# Reading a minibinder's interface with NatA, mutation by mutation

The target is the eukaryotic N-terminal acetyltransferase NatA.

Target sequence: MNIRCATPNDLMNMQHCNLLCLPENYQMKYYFYHGLSWPQLSYVAEDEKGKIVGYVLAKMEEDSDDDPHGHITSLAVKRSHRRLGLAQKLMDQSSRAMVECFNAKYVSLHVRKSNRAALHLYNKYFEISN

Starting minibinder: NQGAKDARLAKQYLKLFIKYLEENSDAPEVKEAVKAAKKLIKKYKKDNAKSARKFKMMFIYLLPYLSPGDEDKELNKADQSKAYSPEEILN

Predicted starting complex, target first:
Amino acid sequence: MNIRCATPNDLMNMQHCNLLCLPENYQMKYYFYHGLSWPQLSYVAEDEKGKIVGYVLAKMEEDSDDDPHGHITSLAVKRSHRRLGLAQKLMDQSSRAMVECFNAKYVSLHVRKSNRAALHLYNKYFEISN
Amino acid sequence: NQGAKDARLAKQYLKLFIKYLEENSDAPEVKEAVKAAKKLIKKYKKDNAKSARKFKMMFIYLLPYLSPGDEDKELNKADQSKAYSPEEILN
């Protein structure tokens, strides 16, 4: 498994991964918006053949608060490649880039209240970063 | 230098987005918007921070044309500030 920064040519395959993994799907314009605006913040996980098996899509929030902070917009890992720590590694790489490239002080994400499995996973990960 | 890298990458994303728009629409208004975007790329040939900003502004202007304001669109919750017109972007 290899984790690397997303490139422009990865965007369609990132959307494809989203379509396979999540009931809520993002249009391609959303992937373009993130990649063009914050090219340092999105990451892909690829298998040994170079196929994308997971991704994180992230941005910096532009609110008027005093501290800059990042936001994880979407995170997906294909079912066949779960339980390998890829979701955590993807979030870690993105969060590190937020700090290094944009001086982020913390990271946020939004999870629907009805998605209790995701809330459990993210609460375990984000207790420190919020 | 960082401004040059930003401009090259933003140009790459914008060019891909233009291709995606062309592949997904034959509407006259999309053709006109794409024409403005191609003009911008020709005008801002130097790879610097100004060019990067102009490419990003043009991208924001183009975003609504991919989903031409209709039955879509619950997924378009990523809010956008009001986009600049092509004339404002091109000067």
């Amino acid at each position: 498994m290899n984790i690397r920064c997303a490139t422009p040519n990865d965007l369609m395959n990132m959307q494809h991964c989203n379509l396979l993994c999540l009931p809520e799907n993002y249009q391609m314009k959303y992937y373009f918006y993130h990649g063009l605006s914050w090219p340092q913040l999105s990451y892909v996980a690829e298998d040994e053949k170079g196929k994308i098996v997971g991704y994180v899509l992230a941005k910096m929030e532009e609110d008027s608060d005093d501290d800059p902070h990042g936001h994880i917009t979407s995170l997906a890992v294909k079912r066949s490649h779960r339980r390998l720590g890829l979701a955590q590694k993807l979030m870690d790489q993105s969060s590190r880039a937020m700090v290094e490239c944009f001086n982020a002080k913390y990271v946020s994400l939004h999870v629907r209240k009805s998605n209790r499995a995701a809330l459990h996973l993210y609460n375990k990960y984000f207790e420190i970063s919020n | 230098n960082q401004g040059a890298k930003d401009a090259r990458l933003a140009k790459q994303y914008l060019k891909l987005f233009i291709k995606y728009l062309e592949e997904n629409s034959d509407a006259p208004e999309v053709k006109e918007a794409v024409k403005a975007a191609k003009k911008l790329i020709k005008k801002y040939k130097k790879d610097n921070a100004k060019s990067a900003r102009k490419f990003k502004m043009m991208f924001i202007y183009l975003l609504p044309y991919l989903s031409p304001g209709d039955e879509d669109k619950e997924l378009n919750k990523a809010d956008q500030s009001k986009a600049y017109s092509p004339e404002e972007i091109l000067n």

None of these binders was made or assayed, so all structures and binding effects are predictions.

## 1. Asn91→Gln

Asn91→Gln is predicted to be neutral relative to the parent, the best design so far. Neither amide makes a lasting target contact from the binder's C-terminus, and Asn91 stays.

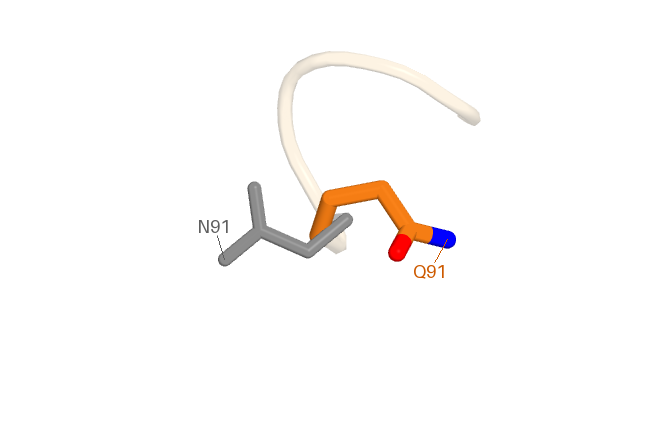
Asn91→Gln, with the old side chain gray and the new one orange; target residues, blue in close-ups, are too distant to appear. These views use one predicted model apiece and draw its polar contacts as dashes; some don't hold up in repeat predictions, and the text doesn't count them.

## 2. Tyr13→Leu

Tyr13→Leu is predicted to impair binding. From binder helix 1, the tyrosine rests against the target's Pro8, Leu11, Gly35 and Leu36. Leucine may be too short to span that patch, but the mutant cannot be placed reliably, so its contacts are unknown.

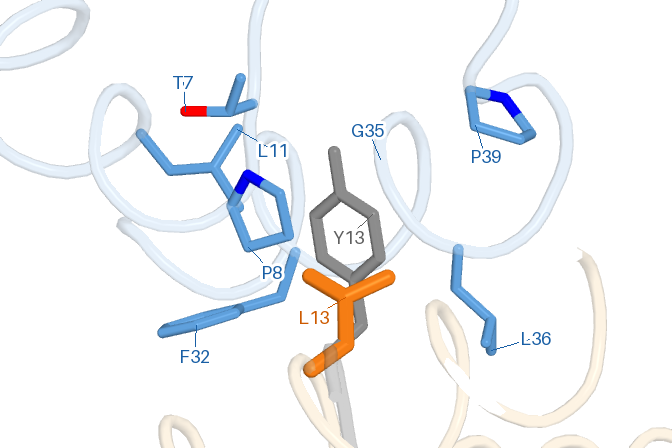
Tyr13→Leu, with target residues including Pro8, Leu11, Gly35 and Leu36.

## 3. Leu66→Phe

Leu66→Phe leaves predicted affinity about the same. In helix 3, leucine touches target Lys29, while phenylalanine also reaches Gln27. Binder Lys56 meanwhile loses contact with target Leu36, perhaps offsetting the gain. The parent keeps Leu66.

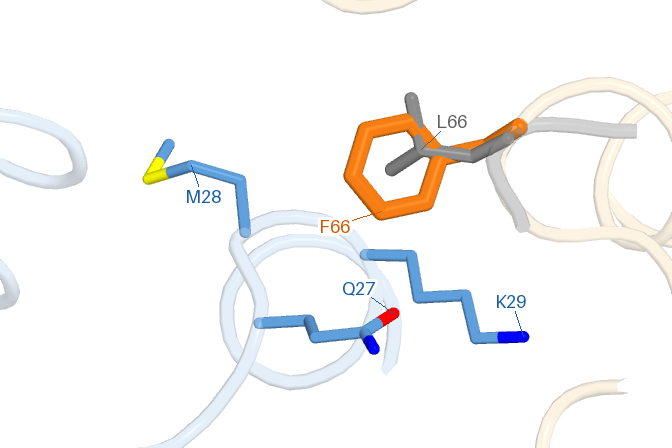
Leu66→Phe beside target Gln27, Met28 and Lys29.

## 4. Asp6→Glu

Asp6→Glu comes out level in the prediction and is not kept. This helix 1 aspartate only grazes target Gln40, and glutamate carries the same charge without finding a steady partner.

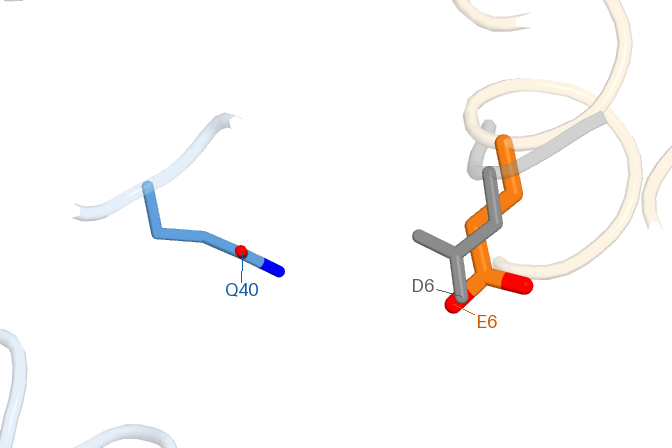
Asp6→Glu near target Gln40.

## 5. Ile60→Tyr

With Ile60→Tyr, predicted affinity increases sharply. Isoleucine in helix 3 lies against target Tyr33; tyrosine keeps that contact and adds a hydrogen bond to target Ser37. Binder Tyr13 also gains a hydrogen bond to the backbone of target Gly35.

A ring tipped with a hydroxyl seems well suited to a site that offers both an aromatic surface and a polar partner. This variant becomes the parent.

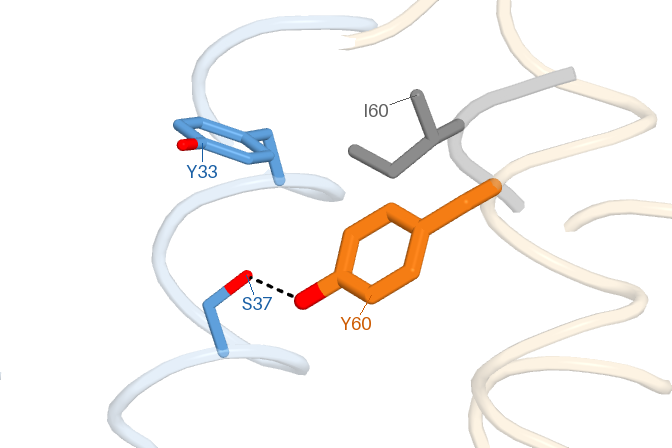
Ile60→Tyr with target Tyr33 and Ser37.

## 6. Phe17→His

The Phe17→His variant is a much poorer predicted binder. Either ring reaches from helix 1 to target Phe32. Elsewhere, binder Leu66 gains contact with that same residue, and binder Phe59 loses target Tyr33. One plausible cost is partly burying a polar imidazole against a hydrophobic surface.

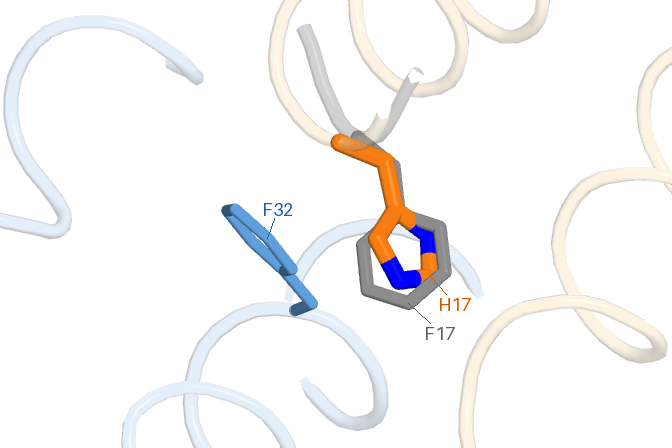
Phe17→His beside target Phe32.

## 7. Leu9→Tyr

Leu9→Tyr is predicted to be deleterious. Tyrosine retains this helix 1 position's contacts with target Pro8 and Pro39 and adds a hydrogen bond to the Gly35 backbone. However, the binder shifts, and its Tyr13 loses its own bond to that glycine while gaining contact with target Phe32. The new bond looks like a trade that may cost some overall fit.

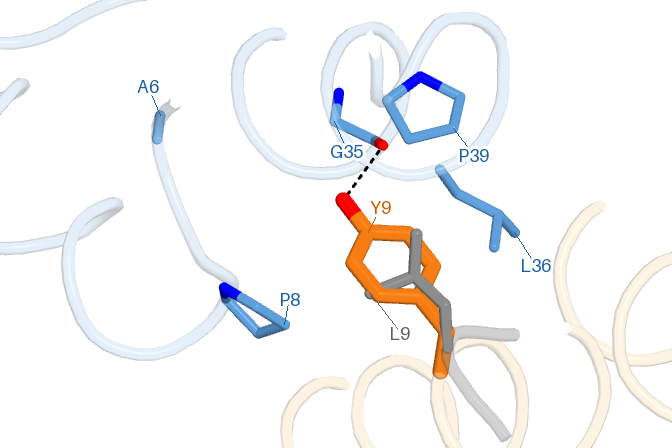
Leu9→Tyr, with target residues including Pro8, Gly35 and Pro39.

## 8. Tyr44→Asn

Tyr44→Asn has little effect on predicted binding. The binder settles differently, but neither residue at this loop position consistently touches the target. Tyr44 stays.

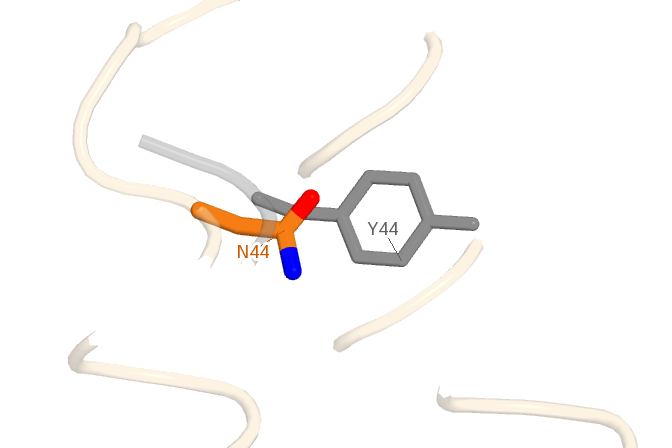
Tyr44→Asn, with no target residue near enough to draw.

## 9. Leu16→Ser

Predicted affinity decreases with Leu16→Ser. In the parent, this helix 1 leucine sits against target Pro8. Serine touches target Phe32 instead, and binder Leu9 also loses the proline. A small polar side chain probably leaves that nonpolar ring poorly covered.

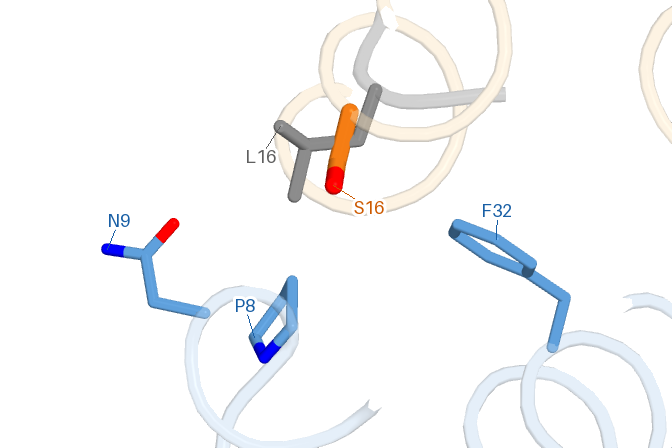
Leu16→Ser with target Pro8, Asn9 and Phe32.

## 10. Phe59→Ile

Phe59→Ile comes out far behind in the prediction. From helix 3, phenylalanine spans target Phe32, Tyr33 and Leu36. No dependable bound arrangement emerges for isoleucine, so the explanation is tentative: a short, branched side chain may be unable to replace the broad ring, even though both are hydrophobic.

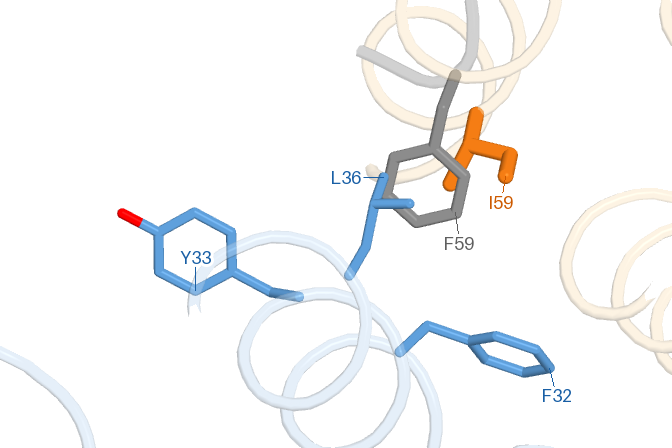
Phe59→Ile with target Phe32, Tyr33 and Leu36.

## 11. Phe17→Leu

The Phe17→Leu variant is a much better predicted binder. Like phenylalanine, leucine meets target Phe32, and now binder Leu63 and Leu66 do too. The variant gives up the contact between binder Phe59 and target Tyr33, along with a backbone hydrogen bond from binder Ser67 to target Lys29.

A smaller side chain may let helix 3 close around Phe32. Histidine is also smaller, yet fares badly, which suggests that the position must stay nonpolar. The new parent carries Leu17 and Tyr60.

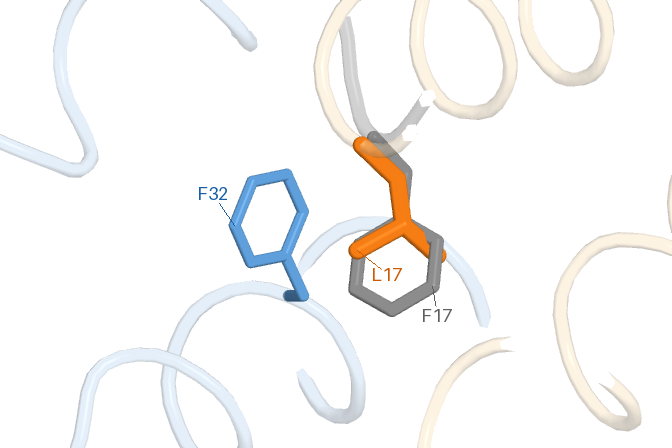
Phe17→Leu beside target Phe32.

## 12. Tyr60→Ile

The reversion Tyr60→Ile is predicted to impair binding severely. Isoleucine still touches target Tyr33, but the hydrogen bond to Ser37 disappears, and binder Leu63 loses target Phe32. Tyrosine's predicted advantage thus holds with either phenylalanine or leucine at position 17.

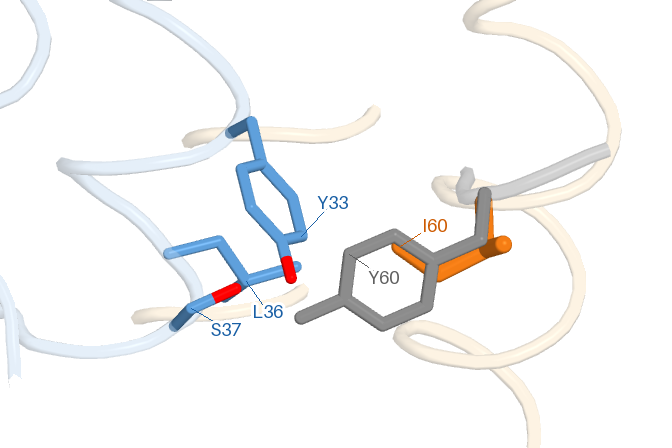
Tyr60→Ile with target Tyr33, Leu36 and Ser37.

## 13. Ser81→Lys

Ser81→Lys is predicted to be neutral and is not carried forward. Neither loop residue has a steady target partner. The binder shifts and its Asp72 stops packing against target Lys29, apparently at little cost.

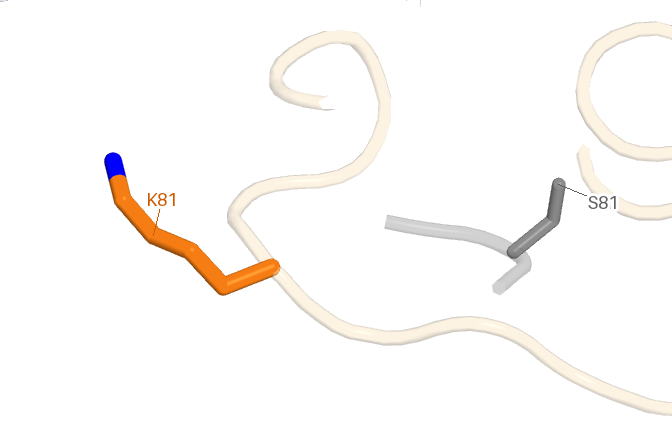
Ser81→Lys, with the old binder overlaid on the new pose and no target residue in range.

## 14. Glu74→Asp

Glu74→Asp leaves predicted affinity essentially unchanged. In helix 4, glutamate lies against target Lys59 and forms a salt bridge with it, whereas the shorter aspartate has no lasting contact. The binder also moves, and its Asp72 loses packing with target Tyr30. The contacts do not explain why these losses are tolerated. Glu74 stays.

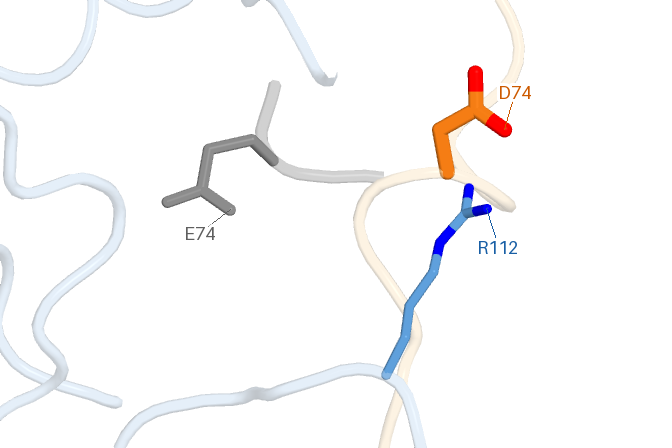
Glu74→Asp near target Arg112, with the old binder overlaid on the new pose.

## 15. Ala10→Gly

Ala10→Gly comes out behind in the prediction. Both residues only brush target Leu36, so direct contacts explain little, although the binder changes position. Glycine's flexibility may loosen helix 1 close to binder Leu9 and Tyr13.

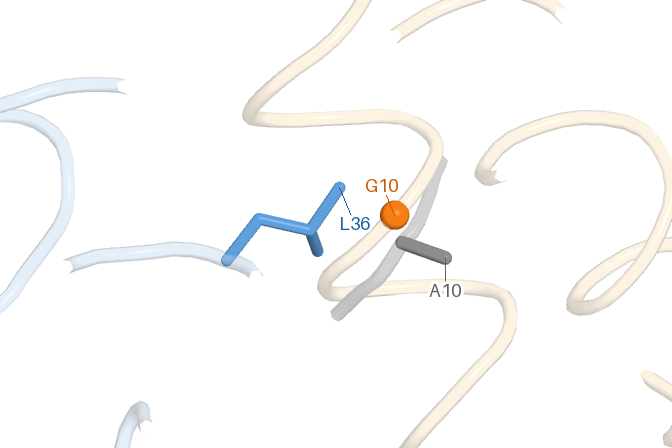
Ala10→Gly near target Leu36.

## 16. Leu66→Phe

On the current parent, Leu66→Phe is predicted to be deleterious. Phenylalanine keeps leucine's contacts with target Lys29 and Phe32 and adds Met28. However, binder Leu63 and Ser67 lose their packing against Phe32 and Lys29, respectively.

The same mutation is neutral in trial 3. With leucines now gathered around target Phe32, the larger ring may crowd its neighbours.

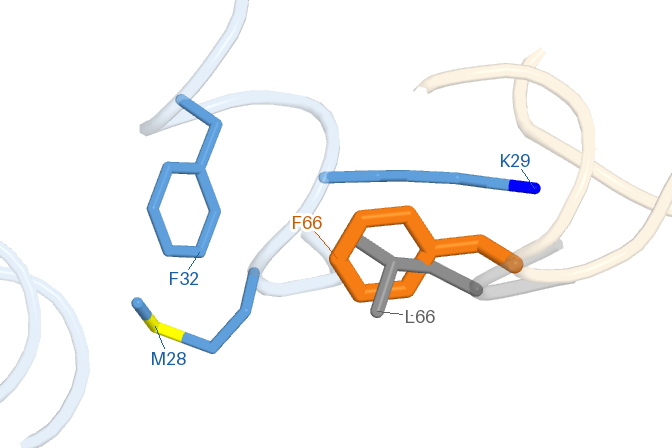
Leu66→Phe with target Met28, Lys29 and Phe32.

## 17. Lys56→Tyr

Predicted affinity decreases with Lys56→Tyr. This helix 3 lysine only skims target Leu36, while tyrosine settles against it. As the binder shifts, its Leu9 also reaches Leu36, and its Glu74 and Leu75 gain backbone hydrogen bonds to target Tyr30.

In exchange, binder Leu63 loses target Phe32, and binder Asp72 loses packing with target Lys29. These losses may outweigh the additions, and Lys56 stays.

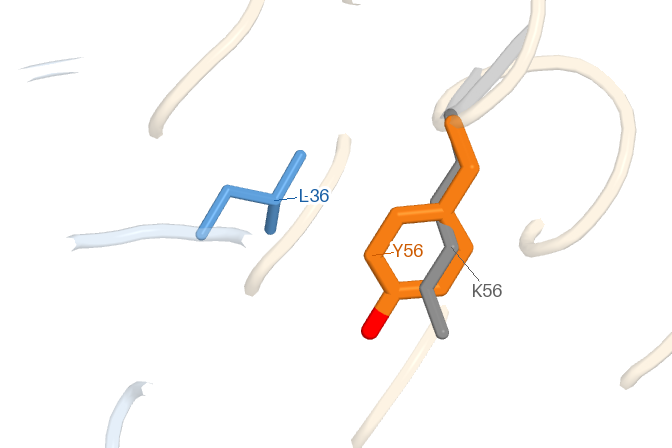
Lys56→Tyr beside target Leu36.

## What NatA wants from a binder

The best design overall comes from trial 11. It carries Ile60→Tyr and Phe17→Leu and is a far better predicted binder than the start, with a confidently modelled interface.

Final sequence: NQGAKDARLAKQYLKLLIKYLEENSDAPEVKEAVKAAKKLIKKYKKDNAKSARKFKMMFYYLLPYLSPGDEDKELNKADQSKAYSPEEILN

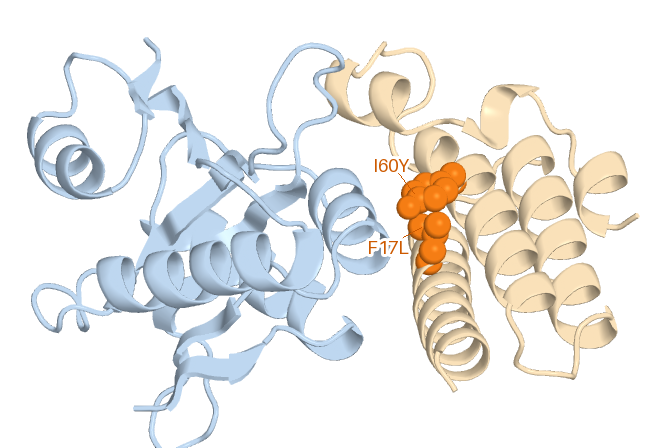
The final complex, with the target pale blue, the binder pale orange and the mutated side chains, Leu17 and Tyr60, as orange spheres.

The predictions favor a largely hydrophobic face built from binder helices 1 and 3. Around target Pro8, leucine is preferred to tyrosine at binder position 9 and to serine at 16. Aromatic rings beat the aliphatic alternatives tried at binder Tyr13, Phe59 and Tyr60, with the two tyrosines also hydrogen bonding to target Gly35 and Ser37, respectively.

Around target Phe32, fit seems to matter more than bulk. Leucine is favored at binder positions 17 and 66, and all three variants that pull binder Leu63 off this ring come out behind. Binder Tyr20 and Leu63 belong to this cluster, though neither is mutated here. Polar contacts from binder Ser67 and Asp72 to target Gln27, Lys29 and Tyr30 extend the interface, while the salt bridge from binder Glu74 appears dispensable.

The predictions argue against polar replacements at binder positions 16 and 17, glycine at 10, and larger rings at 9, 56 or 66 in the final design. An added contact is best judged together with the contacts it displaces.